The target was a bacterial type-4 uracil-DNA glycosylase.

Target sequence: MSEYEELRAACLQCTACALAEKRRQVVFGVGPVPCDLMLIGEAPGADEDEQGIPFVGRAGQLLTKMLSSVNINREADIYIANICKCRPPENRNPEPEEANACKHWLQDQIRLVQPRIMVLAGSVAMRNMLGEEMPGITKARGQWTVCEGIDTLIIFHPSYLLRNASSAVGSPKWLTWQDLRAVKSALEYKKLEGQES

Starting nanobody, numbered sequentially along the chain: EVQLLESGGGLVQPGGSLRLSCAASGFSSDYVEDSWVRQAPGKGPEWVSGIVWIIDLTYYADSVKGRFTISRDNSKNTLYLQMNSLRAEDTAVYYCARSKGGDPGSVSGIDYRGQGTLVTVSS

Here is the predicted structure of the unmutated complex.
């Protein structure tokens, strides 16, 4: 087994925090390994918990369409994971203790996936990866930073787009489309740098 | 091979309406944005409207906002531009265009366009 498959197998058996008590299964992550693009969300919801795959509920389906709209293929071009691998009861936000207990899995995923670009989707992912002092998501989205030594863009969580479904210029959907276009452009720039090496 | 075939142009009086159509064929799934571009006599091309159909996102140049509506019938692979309240300055050759994604509201990065259909707004 590859190191990635060994990591996944170990994570599927994890009982390091209380979320293990009521989960149906661990939602480790999905995508190519290695992969130039990695997206990190918050935690599994009901559909993810049932299927064992991140971002497959209504918000995840919208994310898939948003990625497709900028020619990022969810199956081939992106590795998708969450801060927490287990569903919180009633879909509450993860507690700090739960996120901290789970963090080493994500750190190892980043090391093995080797992304050149990361995307943090939503305030929970943003604050867990970059710190509690970050401004609110509305101000932070669309800004590039460095996370774990990797060029990183902050975007709205897709669930916010579901609750704010306007297609108007300036809407959350419009802004997320612009953010994902920026991700696509950055990926293309990285490919050109690689070809020069 | 790819094709874009515009139709529906013609002569119309100010305040009138026209509906342009564009039939598309032969495009792969990585063409994600349709647009309308127009070119008036003696001027450069001007982006008019765009649609990213998979996310139901439409947007317009300020000069046509509120008067023009872009739409697409995915079952027929056909793009439309409904033009209402037409003005003399709308006189142009109208092209449909398709791209793998470029800068919003720009003629740059358009991968394909049709031969165009002439719209003349004149009394």
């Amino acid at each position: 087994m590859s190191e990635y498959e060994e990591l996944r197998a170990a994570c599927l058996q994890c009982t390091a925090c209380a979320l293990a008590e009521k989960r149906r299964q661990v939602v480790f992550g999905v995508g190519p390994v290695p992969c130039d693009l990695m997206l990190i969300g918050e935690a599994p919801g009901a559909d993810e918990d049932e299927q064992g795959i991140p971002f497959v509920g209504r918000a995840g389906q919208l994310l898939t369409k948003m990625l497709s709209s900028v020619n990022i293929n969810r199956e081939a071009d992106i590795y998708i994971a969450n801060i927490c691998k287990c569903r919180p009861p009633e879909n509450r936000n993860p507690e700090p203790e739960e996120a901290n207990a789970c963090k080493h899995w994500l750190q190892d995923q980043i090391r093995l996936v080797q992304p050149r670009i990361m995307v943090l989707a939503g305030s929970v992912a943003m604050r867990n990866m970059l710190g509690e002092e970050m401004p609110g998501i509305t101000k932070a989205r669309g800004q590039w930073t460095v996370c774990e030594g990797i060029d990183t863009l902050i975007i709205f969580h897709p669930s916010y787009l579901l609750r704010n479904a306007s297609s108007a210029v300036g809407s959350p959907k419009w802004l997320t489309w612009q953010d994902l276009r920026a991700v696509k452009s950055a990926l293309e720039y990285k490919k050109l740098e690689g070809q020069e090496s | 091979e790819v094709q874009l075939l515009e139709s529906g142009g013609g002569l119309v009086q100010p305040g009138g309406s026209l509906r342009l159509s564009c039939a598309a064929s032969g495009f792969s799934s990585d063409y994600v944005e349709d647009s309308w571009v127009r070119q008036a006599p003696g001027k450069g091309p001007e982006w008019v409207s765009g649609i990213v159909w998979i996310i139901d996102l439409t947007y317009y140049a300020d000069s046509v906002k509120g008067r023009f509506t872009i739409s697409r019938d995915n079952s027929k692979n056909t793009l439309y531009l409904q033009m209402n309240s037409l003005r003399a300055e709308d006189t142009a050759v109208y092209y449909c265009a398709r791209s793998k994604g470029g800068d919003p509201g720009s003629v740059s990065g358009i991968d394909y366009r049709g031969q165009g259909t002439l719209v003349t707004v004149s009394s």

All structures and binding outcomes described here were predicted by computation, and none was measured.

## Variant 1: G102A and P104N

The CDR3 edits G102A and P104N left the ranking about level, and the starting design remained the template, the best design so far. Ala102 lost glycine's backbone hydrogen bond to target Arg181. Asn104 formed a hydrogen bond to that arginine but gave up proline's packing on target Trp177. The gain and losses may have offset one another.

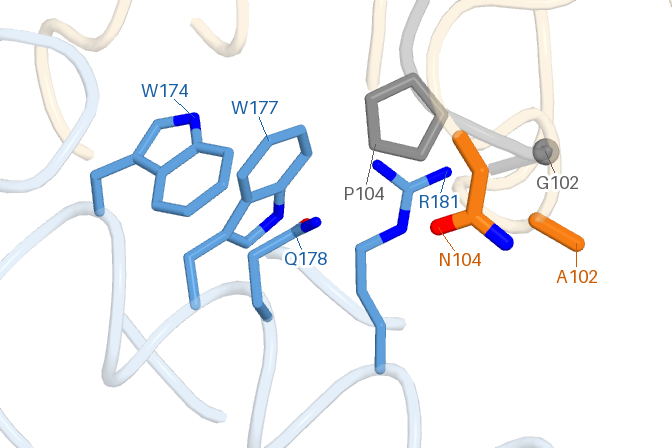
P104N and G102A near target Trp177 and Arg181, with old side chains gray, new ones orange and target residues blue. Here and below, any dashes link polar atoms that lie close in one sampled model; only those that persist from model to model count as bonds in the text.

## Variant 2: I54R

With I54R in CDR2, the nanobody was predicted to bind more weakly. Ile54 had rested against Lys65 and Ser69 on a target helix, whereas arginine lay against Ser68. A compact hydrophobic group probably suited the lysine's hydrocarbon stem better than another positive charge did.

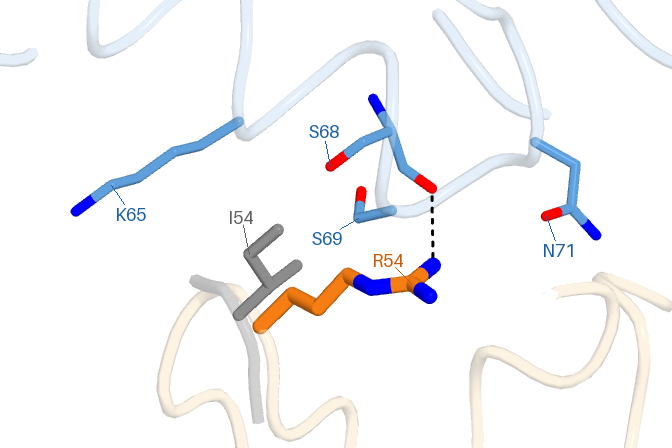
I54R beside target Lys65, Ser68 and Ser69.

## Variant 3: I55T

The CDR2 edit I55T ranked far worse. Ile55 had packed against target Lys65, Met66, Ser69 and Trp177, with a backbone hydrogen bond to Lys173. The variant could not be placed reliably, but the smaller, more polar threonine plausibly filled this site poorly.

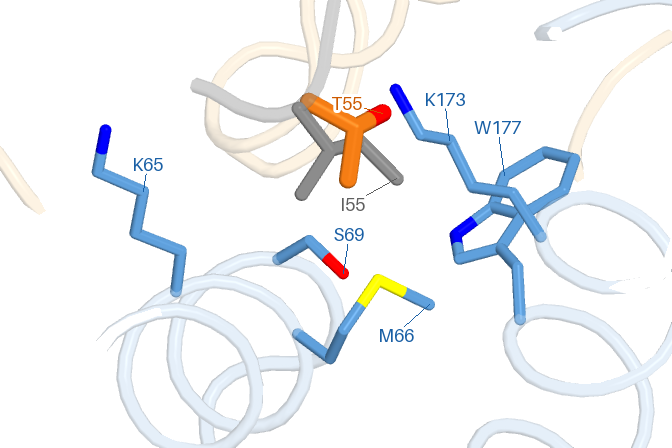
I55T laid onto the template's pose, among target Lys65, Met66, Ser69, Lys173 and Trp177.

## Variant 4: V32H and I55L

Combining V32H in CDR1 with I55L was predicted to destabilize the complex. His32 kept valine's contact with target Ser69, and both touched Ser68 and hydrogen-bonded to its backbone. Leu55 retained all of isoleucine's partners. Elsewhere, binder Tyr59 lost target Trp174, while binder Glu33 and Leu57 gained contacts. These changes did not readily explain the decline.

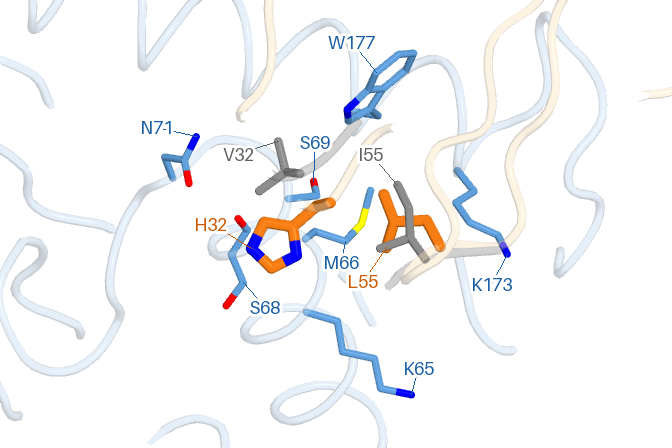
I55L and V32H with target Met66, Ser68, Ser69 and Trp177.

## Variant 5: Y59W and G101Q

Y59W in CDR2 and G101Q in CDR3 came out ahead in the prediction, and both entered the template. Tyr59 had packed on target Trp174 and Trp177; the larger indole met Val169 and Trp177. Where glycine had only grazed target Arg181, Gln101 lay against it and hydrogen-bonded to Ser185. Binder Glu33 also gained a salt bridge to Arg181, and binder Leu57 reached target Ser167. Either edit, or both, could have supplied the benefit.

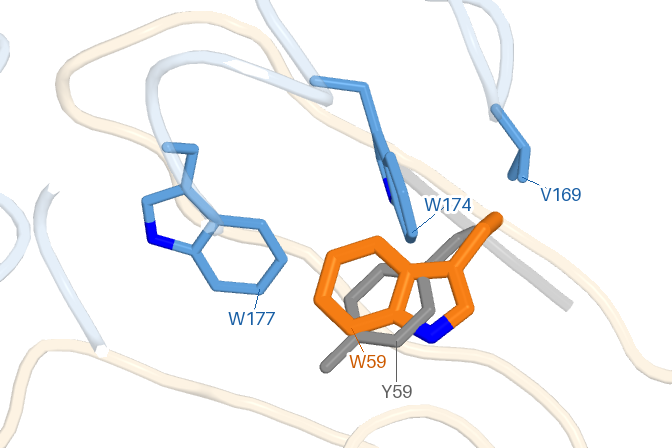
Y59W beside target Val169, Trp174 and Trp177.

## Variant 6: E33D and K100H

The pairing of E33D in CDR1 and K100H in CDR3 fell far behind in the prediction. Aspartate, one methylene shorter than glutamate, lost the salt bridge to target Arg181, and His100 lost lysine's marginal contact with target Asn71. Binder Asp30 also lost its backbone hydrogen bond to Asn71, and binder Gln101 its packing on Arg181. A new salt bridge from binder Asp103 to Arg181 apparently did not compensate.

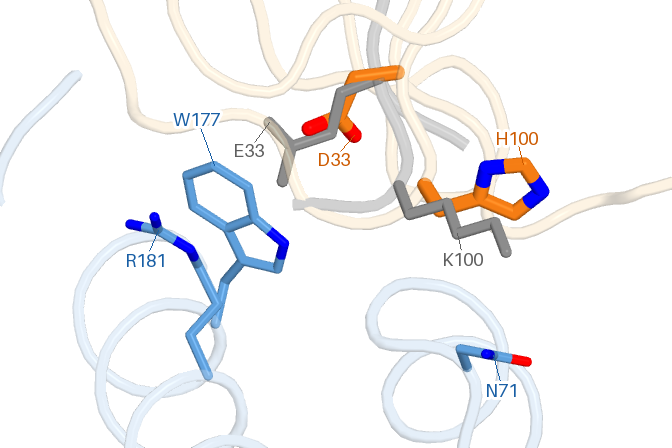
E33D and K100H with target Asn71, Trp177 and Arg181.

## Variant 7: L57F and Q101W

Much weaker binding was predicted for L57F with Q101W. In CDR2, Leu57 had fitted among target Ser167, Lys173, Trp174 and Trp177, while Gln101 had engaged target Arg181 and Ser185. No dependable structure emerged, so crowding by the rings and loss of glutamine's hydrogen bond remained only possible causes.

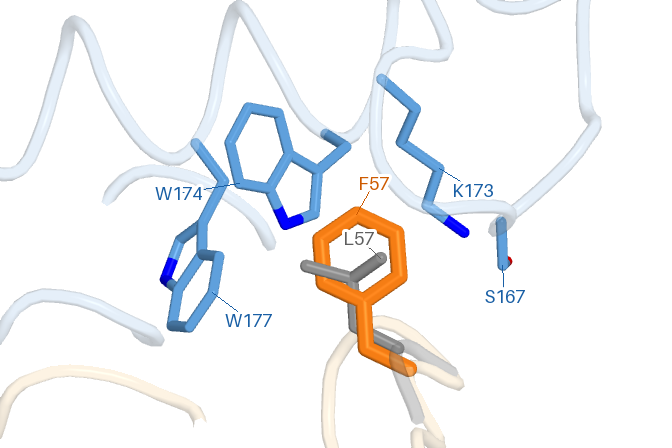
L57F among target Ser167, Lys173, Trp174 and Trp177.

## Variant 8: S29F and D103L

S29F in CDR1, together with D103L in CDR3, ranked far below the template. Ser29 had only brushed target Asn71, as Asp103 had target Arg181. With both polar groups replaced by hydrophobic ones, the binding geometry became uncertain. Such faint original contacts did not account for so large a setback.

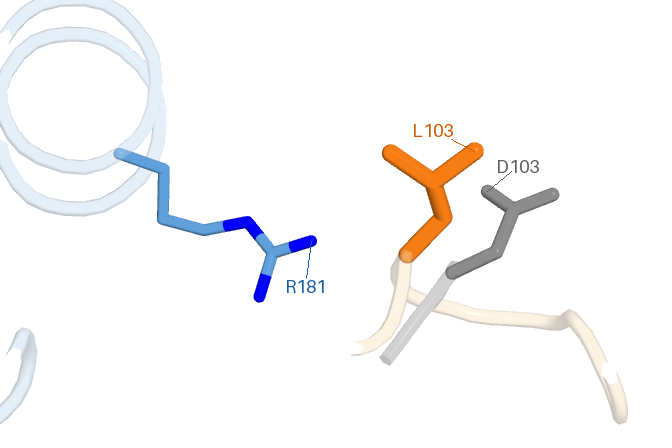
D103L near target Arg181.

## Variant 9: D103G

On its own, D103G came out behind in the prediction. Neither aspartate nor glycine made much contact with target Arg181, but binder Gln101 stopped packing against it. This suggested an indirect role for Asp103, perhaps in maintaining the shape of CDR3.

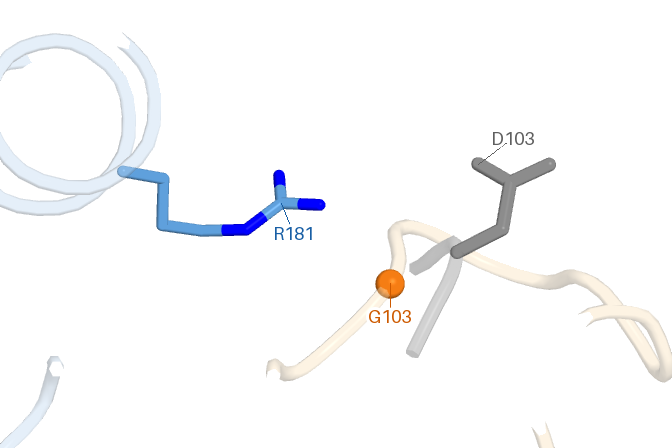
D103G near target Arg181.

## Variant 10: T58Y

The CDR2 edit T58Y was predicted to stabilize the complex and was carried forward. Threonine had scarcely reached Ser167 in a target loop, whereas tyrosine packed against it. The ring's longer reach and broader surface probably outweighed the accompanying loss of contact between binder Leu57 and target Lys173.

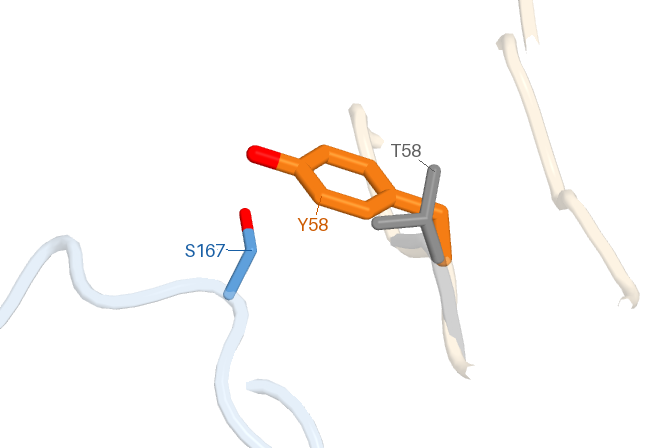
T58Y beside target Ser167.

## Variant 11: V32P and G105F

The variant carrying V32P and G105F was predicted to bind more tightly and became the template. Val32 had by then been resting on target Asn71; proline packed on Ser69 and may have stiffened CDR1. In CDR3, Gly105 had lacked a steady partner, but phenylalanine covered the hydrophobic target residues Val169 and Trp174. Binder Pro104 lost its packing on target Arg181. The contributions of the two edits were not separated.

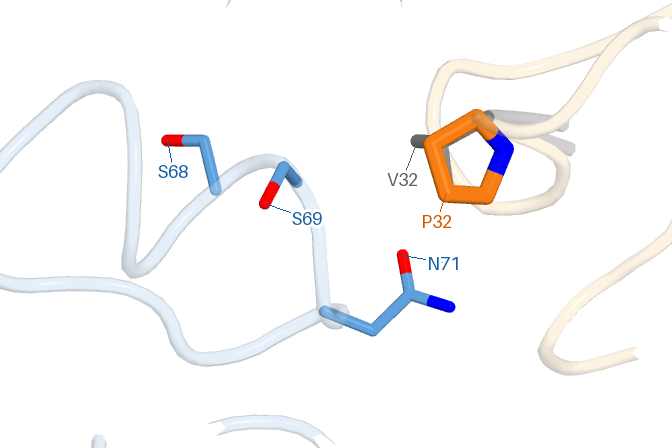
V32P beside target Ser68, Ser69 and Asn71.

## Variant 12: P32I and F105L

P32I with F105L ranked worse. Isoleucine preserved the contact with target Ser69, while Leu105 held target Trp174 but not Val169. Reduced hydrophobic coverage or loss of proline's rigidity could have been responsible, despite new packing of binder Asp30 on target Asn71.

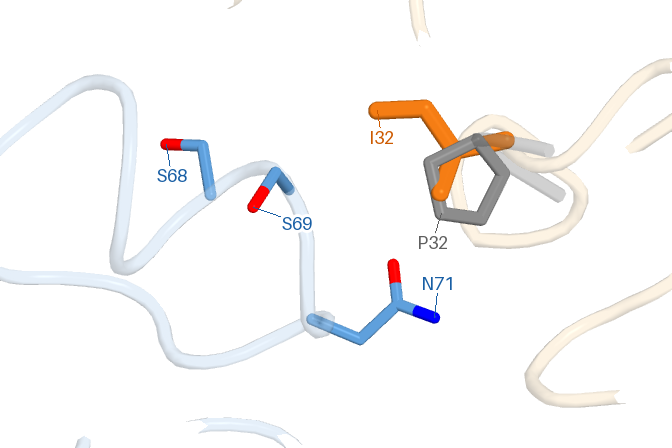
P32I beside target Ser68, Ser69 and Asn71.

## Variant 13: P32T and W59Y

The prediction put P32T with the reversion W59Y behind the template. Thr32 kept the packing on target Ser69 and added a hydrogen bond to its backbone. Tyr59 retained target Trp174 and Trp177, both contacted by Trp59 in this template, but lost Val169. As in variant 12, a decline accompanied reduced contact with Val169, although both variants also removed Pro32.

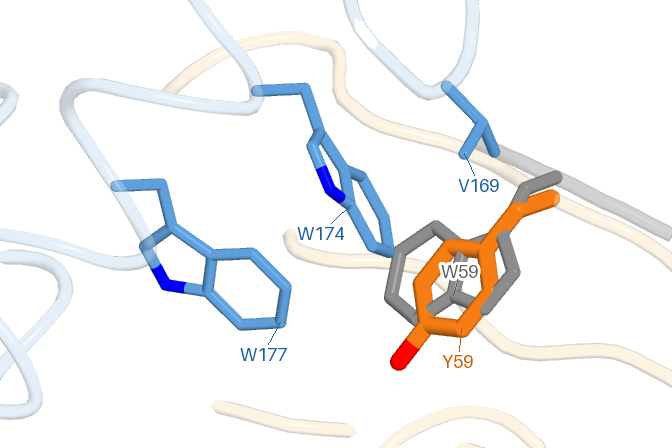
W59Y beside target Val169, Trp174 and Trp177.

## Variant 14: V52E

V52E in CDR2 was predicted to destabilize the complex severely. Glutamate kept valine's contact with target Trp177 and also reached Ser69, which binder Pro32 no longer packed against. The likely cost lay in stripping water from a carboxylate at a hydrophobic site with no salt bridge to the target in return.

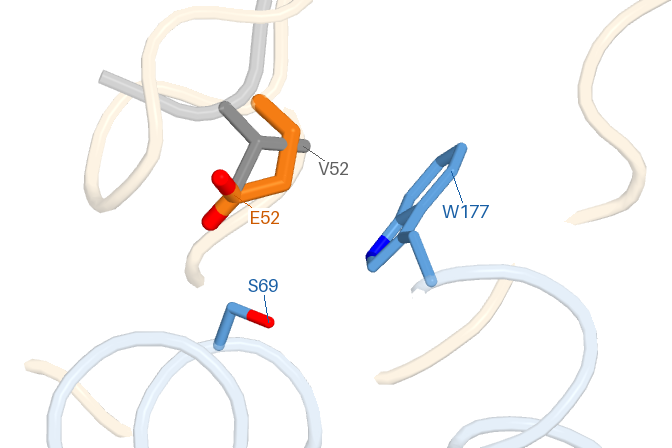
V52E with target Ser69 and Trp177.

## Variant 15: E33L and F105V

Weaker binding was predicted when E33L accompanied F105V. Leu33 still lay against target Trp177 but could not reproduce glutamate's salt bridge to Arg181. The short Val105 lost both target Val169 and Trp174. Either loss could have mattered more than the contact that binder Gln101 gained with target Lys184.

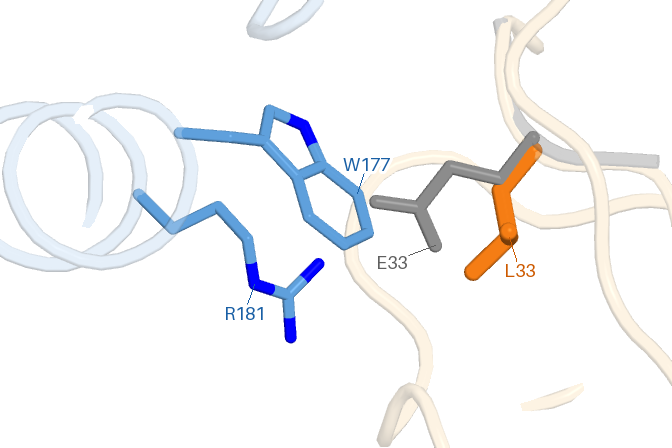
E33L beside target Trp177 and Arg181.

## Variant 16: D30N and I54G

D30N in CDR1 and I54G together ranked far worse. Asp30 had made a backbone hydrogen bond to target Asn71, and Ile54 had covered target Lys65 and Ser69. The variant had no reliable placement. Removing the isoleucine side chain was a plausible cause, consistent with I54R, but an effect of D30N could not be excluded.

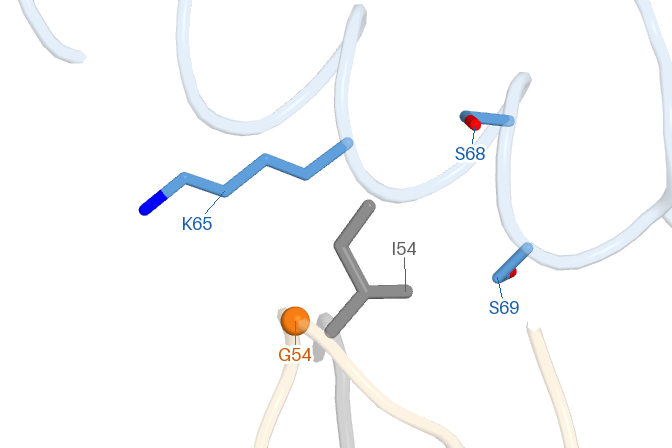
I54G beside target Lys65, Ser68 and Ser69.

## Variant 17: I55F and K100T

I55F with K100T came out far behind in the prediction. Ile55 had been nestled among target Lys65, Met66, Ser69 and Trp177, whereas Lys100 had hardly met target Asn71. The new contacts could not be established. Phenylalanine may have been too bulky, although the other variant that replaced Lys100 had also ranked far worse.

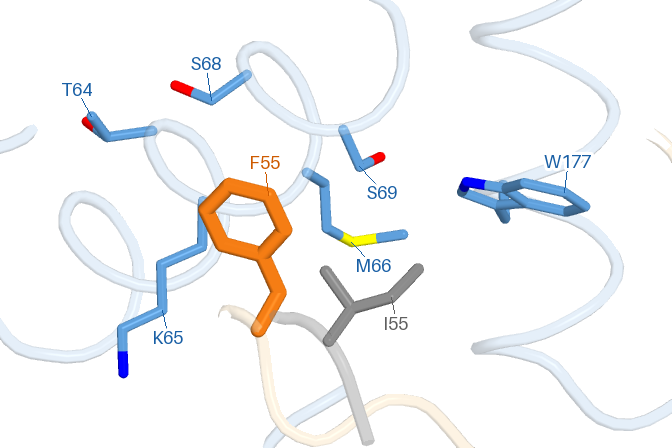
I55F among target Lys65, Met66, Ser69 and Trp177.

## The resulting design and the target's preferences

The best design was variant 11, which carried V32P, T58Y, Y59W, G101Q and G105F. It ranked far better than the starting nanobody, and its interface was predicted with confidence.

Final sequence: EVQLLESGGGLVQPGGSLRLSCAASGFSSDYPEDSWVRQAPGKGPEWVSGIVWIIDLYWYADSVKGRFTISRDNSKNTLYLQMNSLRAEDTAVYYCARSKQGDPFSVSGIDYRGQGTLVTVSS

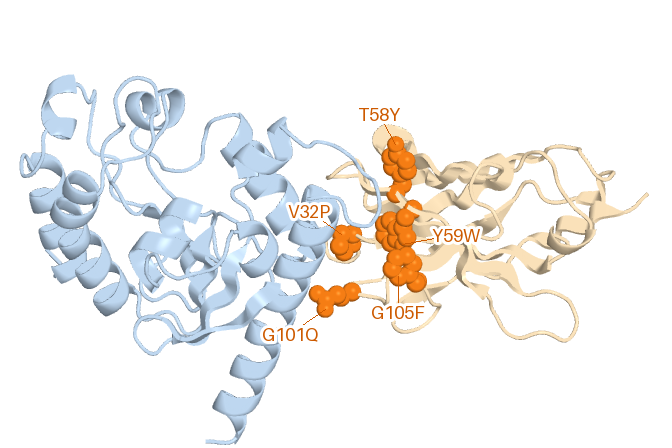
The final complex, with the target pale blue, the binder pale orange and side chains that differ from the start as orange spheres.

The predictions favored an aliphatic core in CDR2: Val52 against target Trp177, Ile54 and Ile55 against the helix bearing Lys65 and Ser69, and Leu57 against target Trp174 and Trp177. Around it they favored large aromatics, with Tyr58 on target Ser167 and both Trp59 and Phe105 on target Val169 and Trp174. Binder Pro32 sat against target Ser69. Of the retained edits, only T58Y was shown to help by itself.

The preferred polar contacts centered on target Arg181, which took a salt bridge from binder Glu33 and a backbone hydrogen bond from binder Gly102. The binder's Gln101 spanned Arg181 and Ser185, and its Asp30 made a backbone hydrogen bond to target Asn71.

Single edits argued against a negative charge at binder position 52, a positive charge at 54, a small polar residue at 55 and glycine at 103. Paired edits cautioned, less directly, against aromatic rings at 55 and 57, smaller side chains at 59 and 105, and replacement of Pro32, Glu33 or Lys100. An added hydrogen bond or salt bridge did not ensure a better ranking when existing contacts were lost alongside it.